A binder for this site has to cover greasy side chains, among them methionine, leucine and isoleucine, while accommodating the acids and bases that lie beside them on a surface of strands and loops. The target is a secretion system C-terminal sorting domain-containing protein from a Bacteroidales bacterium. All structures and binding outcomes here are predictions from modelled complexes, not measurements.

Target sequence: MKKLKSGSSTSKGSTNSKSDAEETNSNSATLEQNTPNPFTQKTEIRFFIPEAFSHAMIYIYNMRGMQIKSISIPEKGYGTITINGSDLQAGMYLYTLIVDGKEVDTKRMILTQ

The binder is an antibody Fv, with a heavy chain (HC) and a light chain (LC), each numbered sequentially. Residues without a chain label belong to the target.

Starting design: VH: DVQLQESGPSLVKPSQTLSLTCSVTGDSIFFGFRSWIRKFPGNRLEYMGYVFSTSFKEYNPSLKSRISITRDTSKNQYYLDLNSVTTEDTATYYCANFIADYWGQGTLVTVSA VL: DIVLTQSPATLSVTPGNSVSLSCRASQSVSKFLHWYQQKSHESPRLLIKYASERDSGIPSRFRGRGRGTRFRLSINSVETEDFGMYFCQQNFSDTATFGGGTKLEIK

Predicted complex (target, then binder):
Amino acid sequence: MKKLKSGSSTSKGSTNSKSDAEETNSNSATLEQNTPNPFTQKTEIRFFIPEAFSHAMIYIYNMRGMQIKSISIPEKGYGTITINGSDLQAGMYLYTLIVDGKEVDTKRMILTQ
Amino acid sequence: DVQLQESGPSLVKPSQTLSLTCSVTGDSIFFGFRSWIRKFPGNRLEYMGYVFSTSFKEYNPSLKSRISITRDTSKNQYYLDLNSVTTEDTATYYCANFIADYWGQGTLVTVSA
Amino acid sequence: DIVLTQSPATLSVTPGNSVSLSCRASQSVSKFLHWYQQKSHESPRLLIKYASERDSGIPSRFRGRGRGTRFRLSINSVETEDFGMYFCQQNFSDTATFGGGTKLEIK
Repeated sequence: MKKLKSGSSTSKGSTNSKSDAEETNSNSATLEQNTPNPFTQKTEIRFFIPEAFSHAMIYIYNMRGMQIKSISIPEKGYGTITINGSDLQAGMYLYTLIVDGKEVDTKRMILTQ
Repeated sequence: DVQLQESGPSLVKPSQTLSLTCSVTGDSIFFGFRSWIRKFPGNRLEYMGYVFSTSFKEYNPSLKSRISITRDTSKNQYYLDLNSVTTEDTATYYCANFIADYWGQGTLVTVSA
Repeated sequence: DIVLTQSPATLSVTPGNSVSLSCRASQSVSKFLHWYQQKSHESPRLLIKYASERDSGIPSRFRGRGRGTRFRLSINSVETEDFGMYFCQQNFSDTATFGGGTKLEIK
């Protein structure tokens, strides 16, 4: 087992806890809402990639569904990417985390002047 | 050249489910927001909702308990299901992309006993 | 929901004259306000996106202005092909909404 700190589930018996969202963090990739949103100059997208996965990408789509940016995520664990508003036209965008060829999550971001 | 074409019944009885298909040619539905918009008698337009991906779709809150928008990328088609219709759902239904720069021709659906 | 109020409801004009159509939002939509035209027996057509950007192929006589809550569509030297319905639409909020429309008709 290699793994390092990919976080195996903490324990199995505790989960009826309507109390707990934390159990999912160790075994699944996550994608957060960009901050700030809306943004004018820069925004950050935070994510988590478990050690068990091989390939992670974030794709950015415009409102016609065209992929306008692709960002490779080479490292595992928690990470952040920065999107510069100067690289894009004002508008609404979606960004999608794809891990090992499968969509994990998609969020909306809004670039204003 | 992108074409969108609605198909489905032109008459539906109250309390039934209205089911429509949008067939897309000239573009893949993997890319883009695939939406439904309707026009009531009296020229009022209503944005019903869209699907972007398996995990990302948004519905008009006024329809949220009754609407489902789904897609089949292998057929390059997407679908509207509107449950529990009443005569107030009589409208011309359009499929369109978000920021609708492509619209289907529209299909009139009458809800009548 | 963001309510868009269009005025006037009907606008009668002689071809060759210019008109201005208004769209007011109940709260700010920044620049995320778009204009559509619908002629009789046709599907709607996008004219202006993001308040002021003409869509491809739209004649320069159509001009959009505004930001926040107040927007206008101007049509300089109206042509006979311009008669029909005009709608504004916002997509700033999670739920896109349309205005009630302005009918542009021959005087």

At the start, HC F31 lies against G65, HC F33 covers M63 and L94, and HC F52 covers Y61 and L94. HC F56 rests on L94, T106 and K107, while HC F98 and HC I99 meet M92 and M63 respectively. LC F32, LC Y50 and LC F92 together cover P38, G91, I110 and T112. HC S53 and HC S55 hydrogen bond to E103, and HC E58 and LC D94 form salt bridges with R108.

## Trial 1: HC 55 and 56

HC S55->N together with HC F56->K is expected to reduce affinity. The model no longer places the binder with confidence, so new contacts cannot be read. The pair removes a hydroxyl bonded to E103 and a ring lying across L94, T106 and K107. Lysine is plausibly a poor substitute beside a leucine and the positive K107, but the two replacements are not separated. The starting design stays.

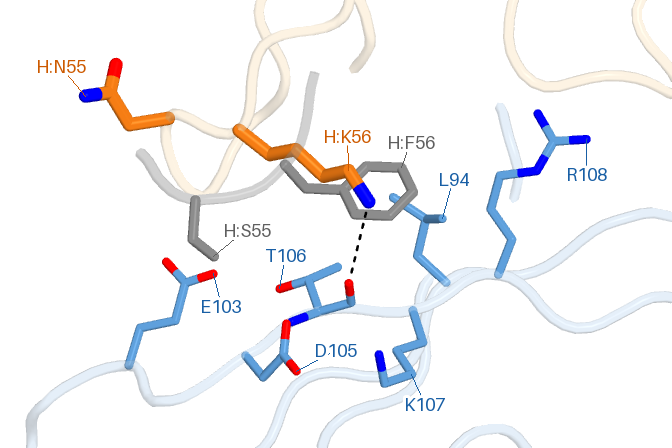
HC F56->K and HC S55->N near target L94, E103, T106 and K107, with old side chains gray, new ones orange and target residues blue. Only one of the repeated predictions is pictured each time, with dashes for its possible hydrogen bonds; the description keeps to bonds found in a majority of the models.

## Trial 2: HC 50 and 54

With HC Y50->R and HC T54->L, predicted affinity is about the same. HC Y50 only grazes R108, and the arginine brings a second positive charge near it. HC 54 stays at the fringe of E103 as either residue. LC F32 picks up M92 while HC I99 loses M63. Any charge repulsion seems small or offset, and the pair is not kept.

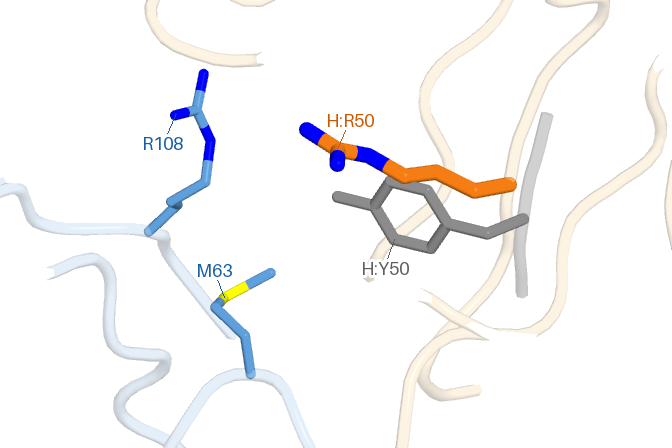
HC Y50->R with target M63 and R108.

## Trial 3: HC 32

HC G32->S is predicted to be harmless, though no help. The glycine brushes R64 and G65, and the serine brushes only G65, its hydroxyl finding no partner on the target. Next door, HC F31 trades G65 for E103. The glycine stays.

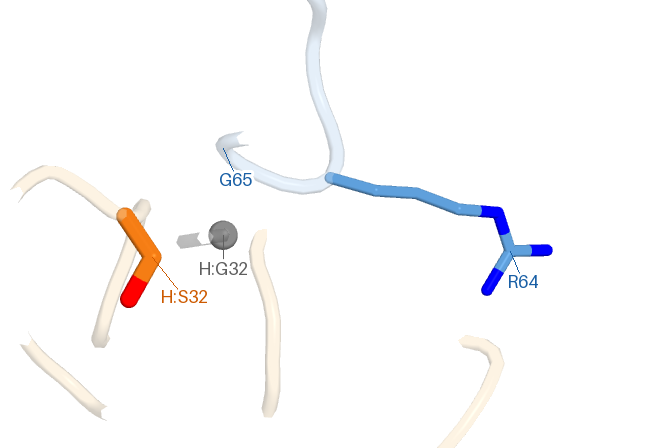
HC G32->S beside target R64 and G65.

## Trial 4: HC 56 and LC 94

Predicted affinity is far lower with HC F56->P and LC D94->S. No reliable binding geometry emerges. The design gives up both the ring over L94, T106 and K107 and a salt bridge to R108, and proline also constrains the backbone of CDR-H2. Any of these could contribute, and both replacements are dropped.

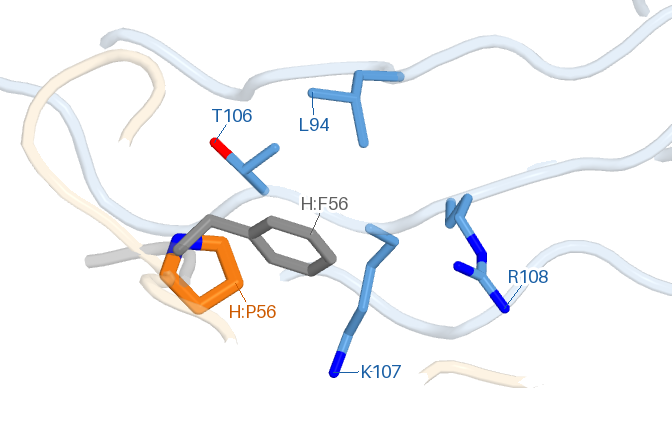
HC F56->P with target L94, T106, K107 and R108.

## Trial 5: HC 32

HC G32->W leaves predicted affinity essentially unchanged. For all its size, the indole only skims L4, R64 and G65. LC F32 gains M92, but HC F98 loses it and HC F31 leaves G65. With glycine, serine and tryptophan all faring alike, this position seems to offer a side chain little to grip. The starting design is still the best design so far.

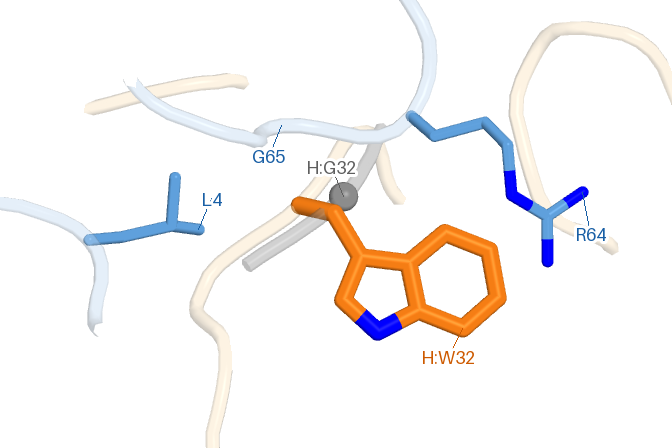
HC G32->W near target L4, R64 and G65, with the old binder laid onto the new pose.

## Trial 6: HC 50 and 56

The predicted effect of HC Y50->F with HC F56->W is negative. Without its hydroxyl, HC 50 loses its slight contact with R108. The tryptophan keeps L94 and T106 but not K107, and the binder settles differently, with LC R67 now hydrogen bonding to the backbone of Q113. The larger ring may fit less well, though the missing hydroxyl could also matter. Neither change is carried forward.

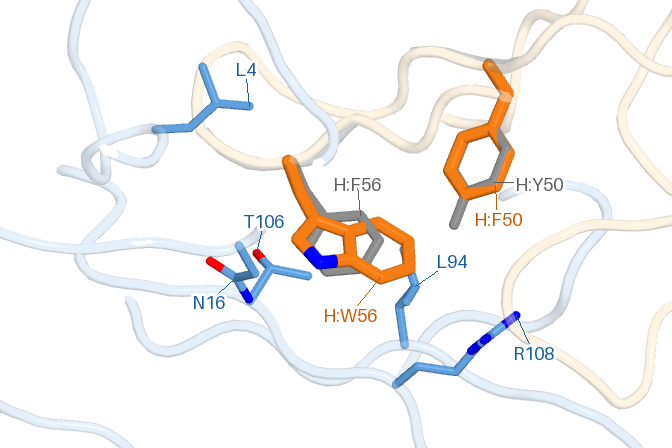
HC F56->W and HC Y50->F with target L94, T106 and R108, the old binder laid onto the new pose.

## Trial 7: LC 50 and 91

Combining LC Y50->F and LC N91->Y makes no real difference to predicted affinity. The phenylalanine keeps G91 and adds M63. The tyrosine also reaches M63, where the asparagine had no consistent contact. Aromatic rings generally suit methionine, so the contacts do not explain the lack of gain. The pair is set aside.

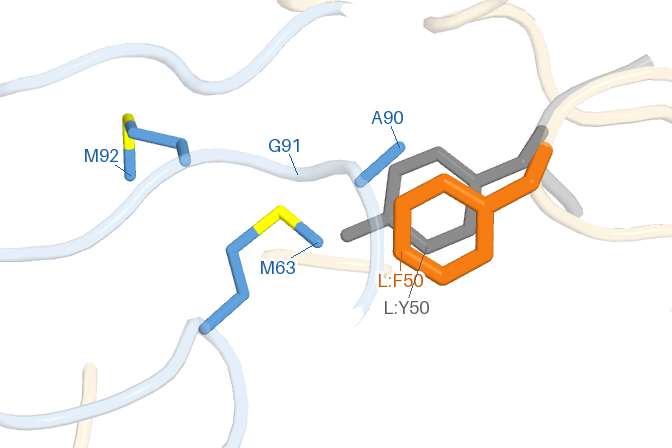
LC Y50->F with target M63, A90, G91 and M92.

## Trial 8: HC 31 and LC 30

HC F31->H with LC S30->Y is expected to enhance affinity. HC F31 lay against G65, whereas the histidine sits only lightly by R64 and G65. At LC 30, a serine that hardly reached T112 becomes a ring resting against it. The binder moves, and HC F98 loses M92. Better cover of T112 is a plausible gain, as is a more polar residue at a lightly buried spot, but neither is tested alone.

Both are carried forward. In this new best design so far, HC F56 covers L94 and T106, HC S55 has no lasting contact, and HC D101 forms a salt bridge with R64.

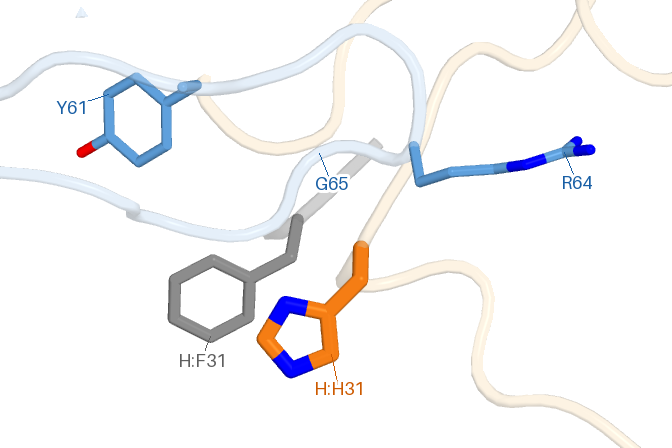
HC F31->H near target Y61, R64 and G65.

## Trial 9: HC 56 and LC 94

HC F56->Y and LC D94->Y score about level with the best design so far. The tyrosine at HC 56 covers L94 and T106 just as phenylalanine does. At LC 94, the salt bridge gives way to a ring against R108. Aromatic faces can interact well with arginine, which may make up for the lost charge pair. Neither is adopted.

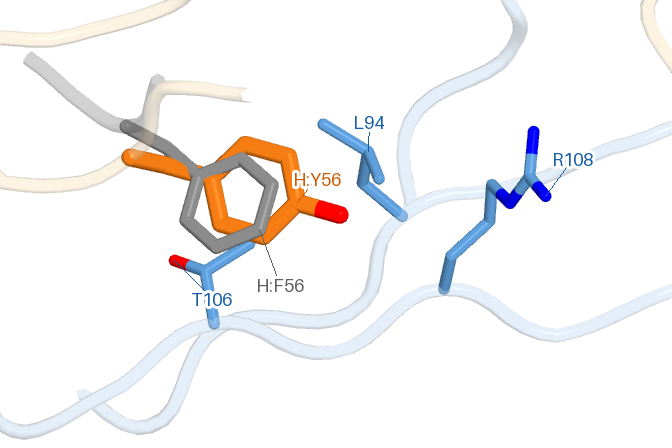
HC F56->Y with target L94, T106 and R108, the old binder laid onto the new pose.

## Trial 10: HC 56

On its own, HC F56->L has a neutral predicted effect. Leucine keeps L94 and T106, and as the binder adjusts, HC S55 gains a hydrogen bond to the backbone of T106. An aromatic ring is apparently optional here. A preference for medium-to-large hydrophobic side chains would fit the tolerated leucine and tyrosine and the setbacks with lysine, proline and the bulkier tryptophan, although only leucine is tested alone. HC F56 remains.

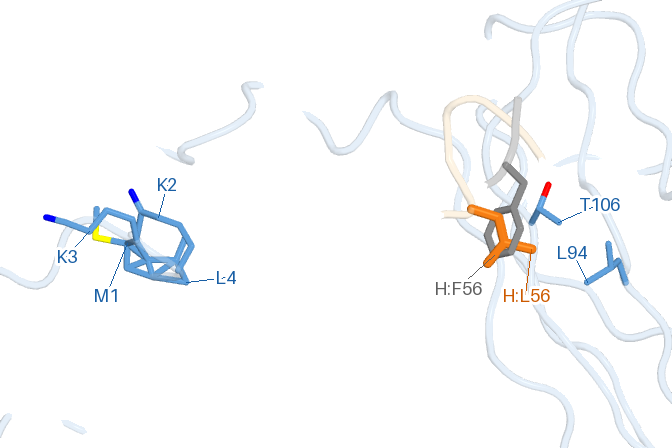
HC F56->L with target L94, T106 and the N-terminal residues M1 to L4.

## Trial 11: LC 32

LC F32->Y is predicted to be harmful. The ring still covers G91, M92 and I110, and the tyrosine adds hydrogen bonds to the backbone of G91 and L111. The binder repositions, and LC K49 no longer sits near the similarly charged R64. These changes look favorable, so the contacts do not explain the result. One possibility is that burying the hydroxyl costs more in lost water and altered fit than its bonds repay. The phenylalanine is retained.

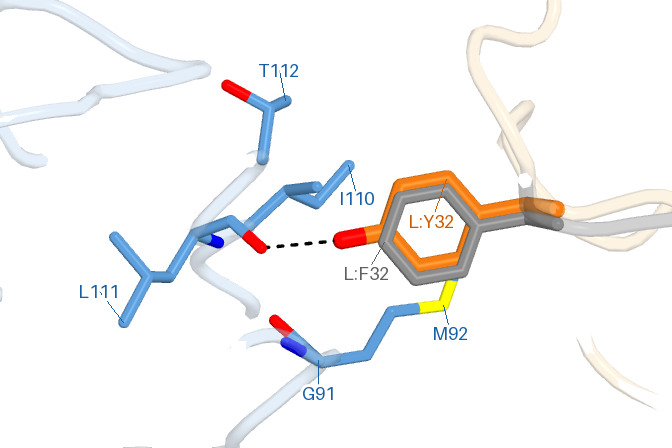
LC F32->Y among target G91, M92, I110 and L111.

## Trial 12: LC 30 and 93

The design with LC Y30->W and LC S93->N is inferior by the score. Tryptophan meets T112 as tyrosine does, and LC 93 remains marginal to R108. However, the binder sits differently and LC F92 loses its backbone hydrogen bond to R108. That loss may account for the decline, though either replacement could cause it. Both are discarded.

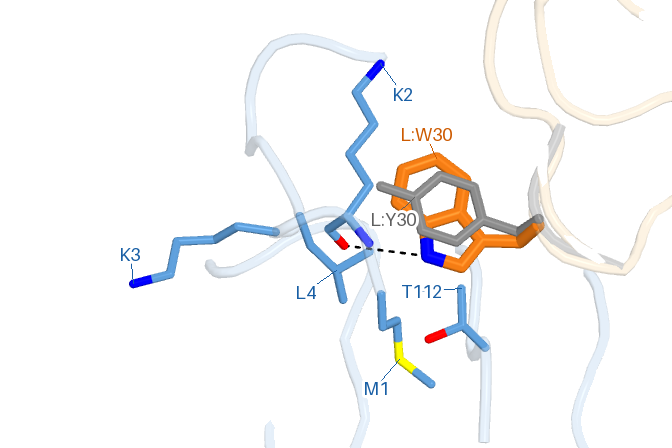
LC Y30->W with target T112 and M1 to L4, the old binder laid onto the new pose.

## Trial 13: HC 52 and LC 92

Predicted affinity is lower for HC F52->Y with LC F92->L. HC 52 keeps G65 and L94 but loses Y61. LC 92 keeps I110 and its backbone bond to R108 but loses P38. The binder thus ends up in an altered position with less hydrophobic contact from both chains, and this trial cannot say which loss matters. The best design so far stands.

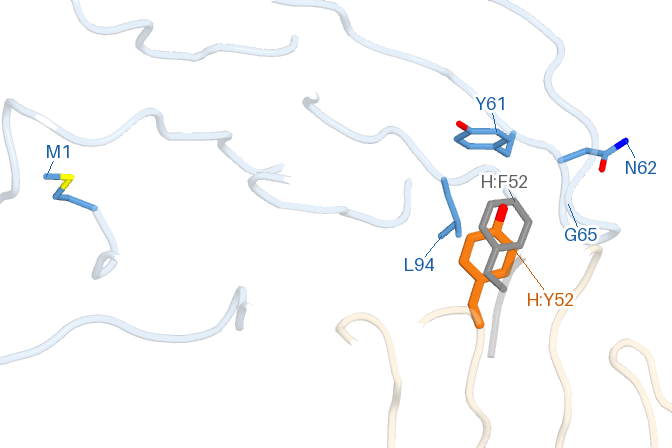
HC F52->Y with target Y61, N62, G65 and L94.

## Trial 14: LC 92

LC F92->V is expected to leave affinity about where it is. Valine gives up both P38 and I110 while preserving the backbone hydrogen bond to R108. The binder moves, and HC D101 loses its salt bridge to R64. The ring at LC 92 therefore seems dispensable, which points suspicion in trial 13 toward HC F52->Y without proving it. The valine is not kept.

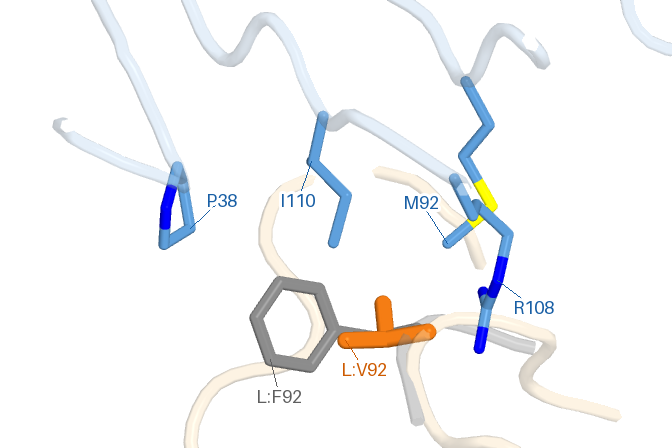
LC F92->V with target P38, M92, R108 and I110.

## Trial 15: HC 55 and 101

For HC S55->G with HC D101->I, the predicted effect is negligible. Neither serine nor glycine at HC 55 holds the target in these models. The isoleucine gives up the salt bridge to R64 and finds nothing in its place, while HC F56 slips off L94 as the binder resettles. As in trial 14, losing that salt bridge appears to cost little, perhaps because water competes well for the charges. Nothing is carried forward.

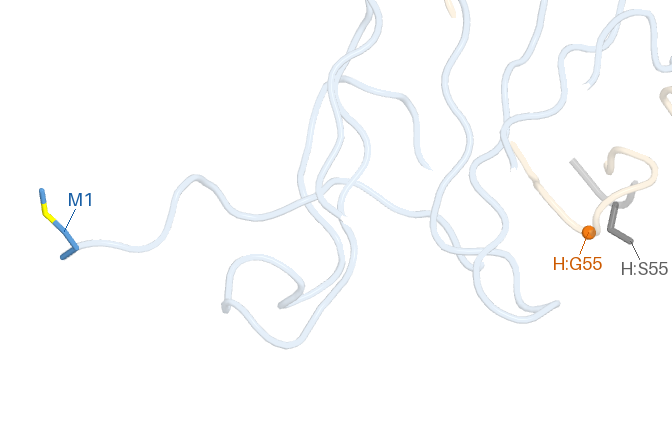
HC S55->G with target M1.

## Trial 16: HC 54 and 55

The predicted effect of HC T54->K with HC S55->T is positive. HC T54 skims Y61 and E103, and the lysine skims only E103. The larger contact change is at HC 55, where the idle serine becomes a threonine that hydrogen bonds to E103 and T106 and fits against E103 and D105. The binder reorients, and HC F56 extends onto K107 and R108.

Threonine's branched side chain may hold its hydroxyl in place and add surface in a way that serine, glycine and asparagine do not. The lysine could also help through attraction to this acidic stretch, so credit cannot be assigned to one. Both enter the best design so far.

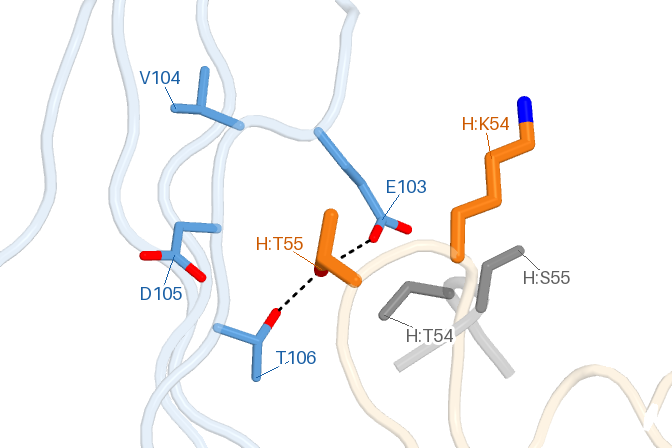
HC S55->T and HC T54->K along target E103 to T106, with the old binder laid onto the new pose.

## Trial 17: HC 33 and 98

HC F33->Y plus HC F98->P is predicted to be neither helpful nor harmful. Tyrosine keeps M63 and L94, while proline gives up the contact HC F98 had with M63. HC H31 gains Y61, HC A100 gains R64, and HC T55 bonds to the backbone of T106, but the salt bridge from HC D101 to R64 is lost. Gains and losses may cancel, and the pair is left out.

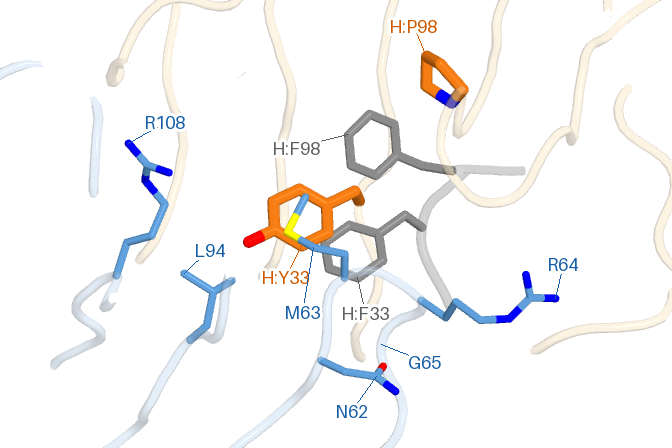
HC F33->Y and HC F98->P with target M63, R64, L94 and R108.

## Trial 18: HC 33

With HC F33->V, predicted affinity is higher. Valine lets go of L94 but keeps M63 and forms a backbone-to-backbone hydrogen bond with it. HC G32 makes the same kind of bond with R64, HC H31 closes onto G65, and HC F98 regains M92. The likely reading is that a ring at HC 33, whether phenylalanine or tyrosine, holds CDR-H1 away from the target's loop, while valine lets the two backbones pair. This single replacement earns the credit and is kept.

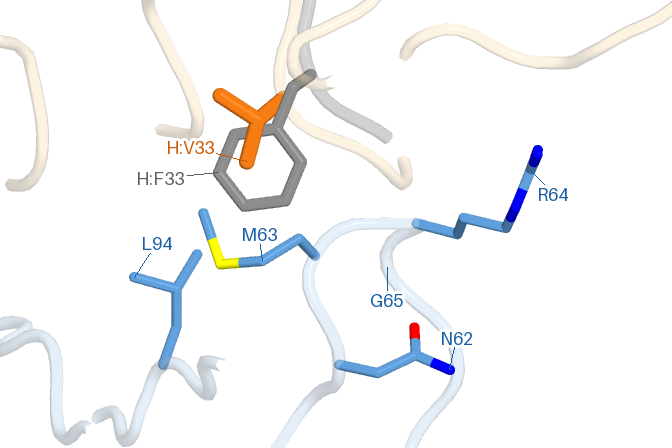
HC F33->V with target M63, R64, G65 and L94.

## The resulting design

The best design overall carries HC F31->H, HC F33->V, HC T54->K, HC S55->T and LC S30->Y. Its predicted affinity is far higher than that of the starting design, and its interface is modelled with confidence.

Final design: VH: DVQLQESGPSLVKPSQTLSLTCSVTGDSIFHGVRSWIRKFPGNRLEYMGYVFSKTFKEYNPSLKSRISITRDTSKNQYYLDLNSVTTEDTATYYCANFIADYWGQGTLVTVSA VL: DIVLTQSPATLSVTPGNSVSLSCRASQSVYKFLHWYQQKSHESPRLLIKYASERDSGIPSRFRGRGRGTRFRLSINSVETEDFGMYFCQQNFSDTATFGGGTKLEIK

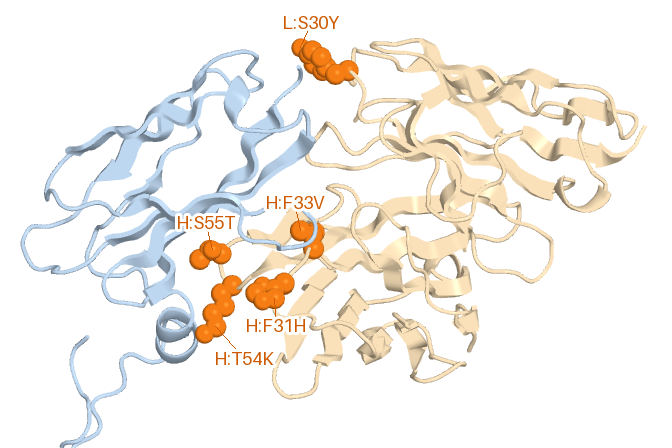
The whole final complex, with the target pale blue, the binder pale orange and side chains that differ from the start as orange spheres.

## What this target wants from a binder

The predictions favor close backbone contact with the M63 to G65 loop. A compact hydrophobic residue at HC 33, here valine, goes with hydrogen bonds from HC 31, 32 and 33 to that loop's backbone. On the acidic side, they favor small hydroxyl residues, with HC S53 and HC T55 bonding to E103 and HC K54 nearby.

Hydrophobic cover comes from HC F52 and HC F56 over Y61, L94 and T106, from HC F98 over M63 and M92, and from LC F32 over G91, M92 and I110. Leucine also serves at HC 56. LC Y30 covers P38 and T112. R108 is held by the backbone of LC 91 and LC 92 and by LC D94, where tyrosine is tolerated in a paired change. The ring at LC 92 and the salt bridge from HC D101 appear less important.

The clearest thing to avoid is tyrosine at LC 32. Lysine, proline or tryptophan at HC 56, tyrosine at HC 52 and tryptophan at LC 30 are also suspect, although each is tried only alongside another replacement. Extra bulk or extra side-chain hydrogen bonds do not reliably raise predicted affinity here, and the one gain traced to a single replacement comes from a smaller side chain.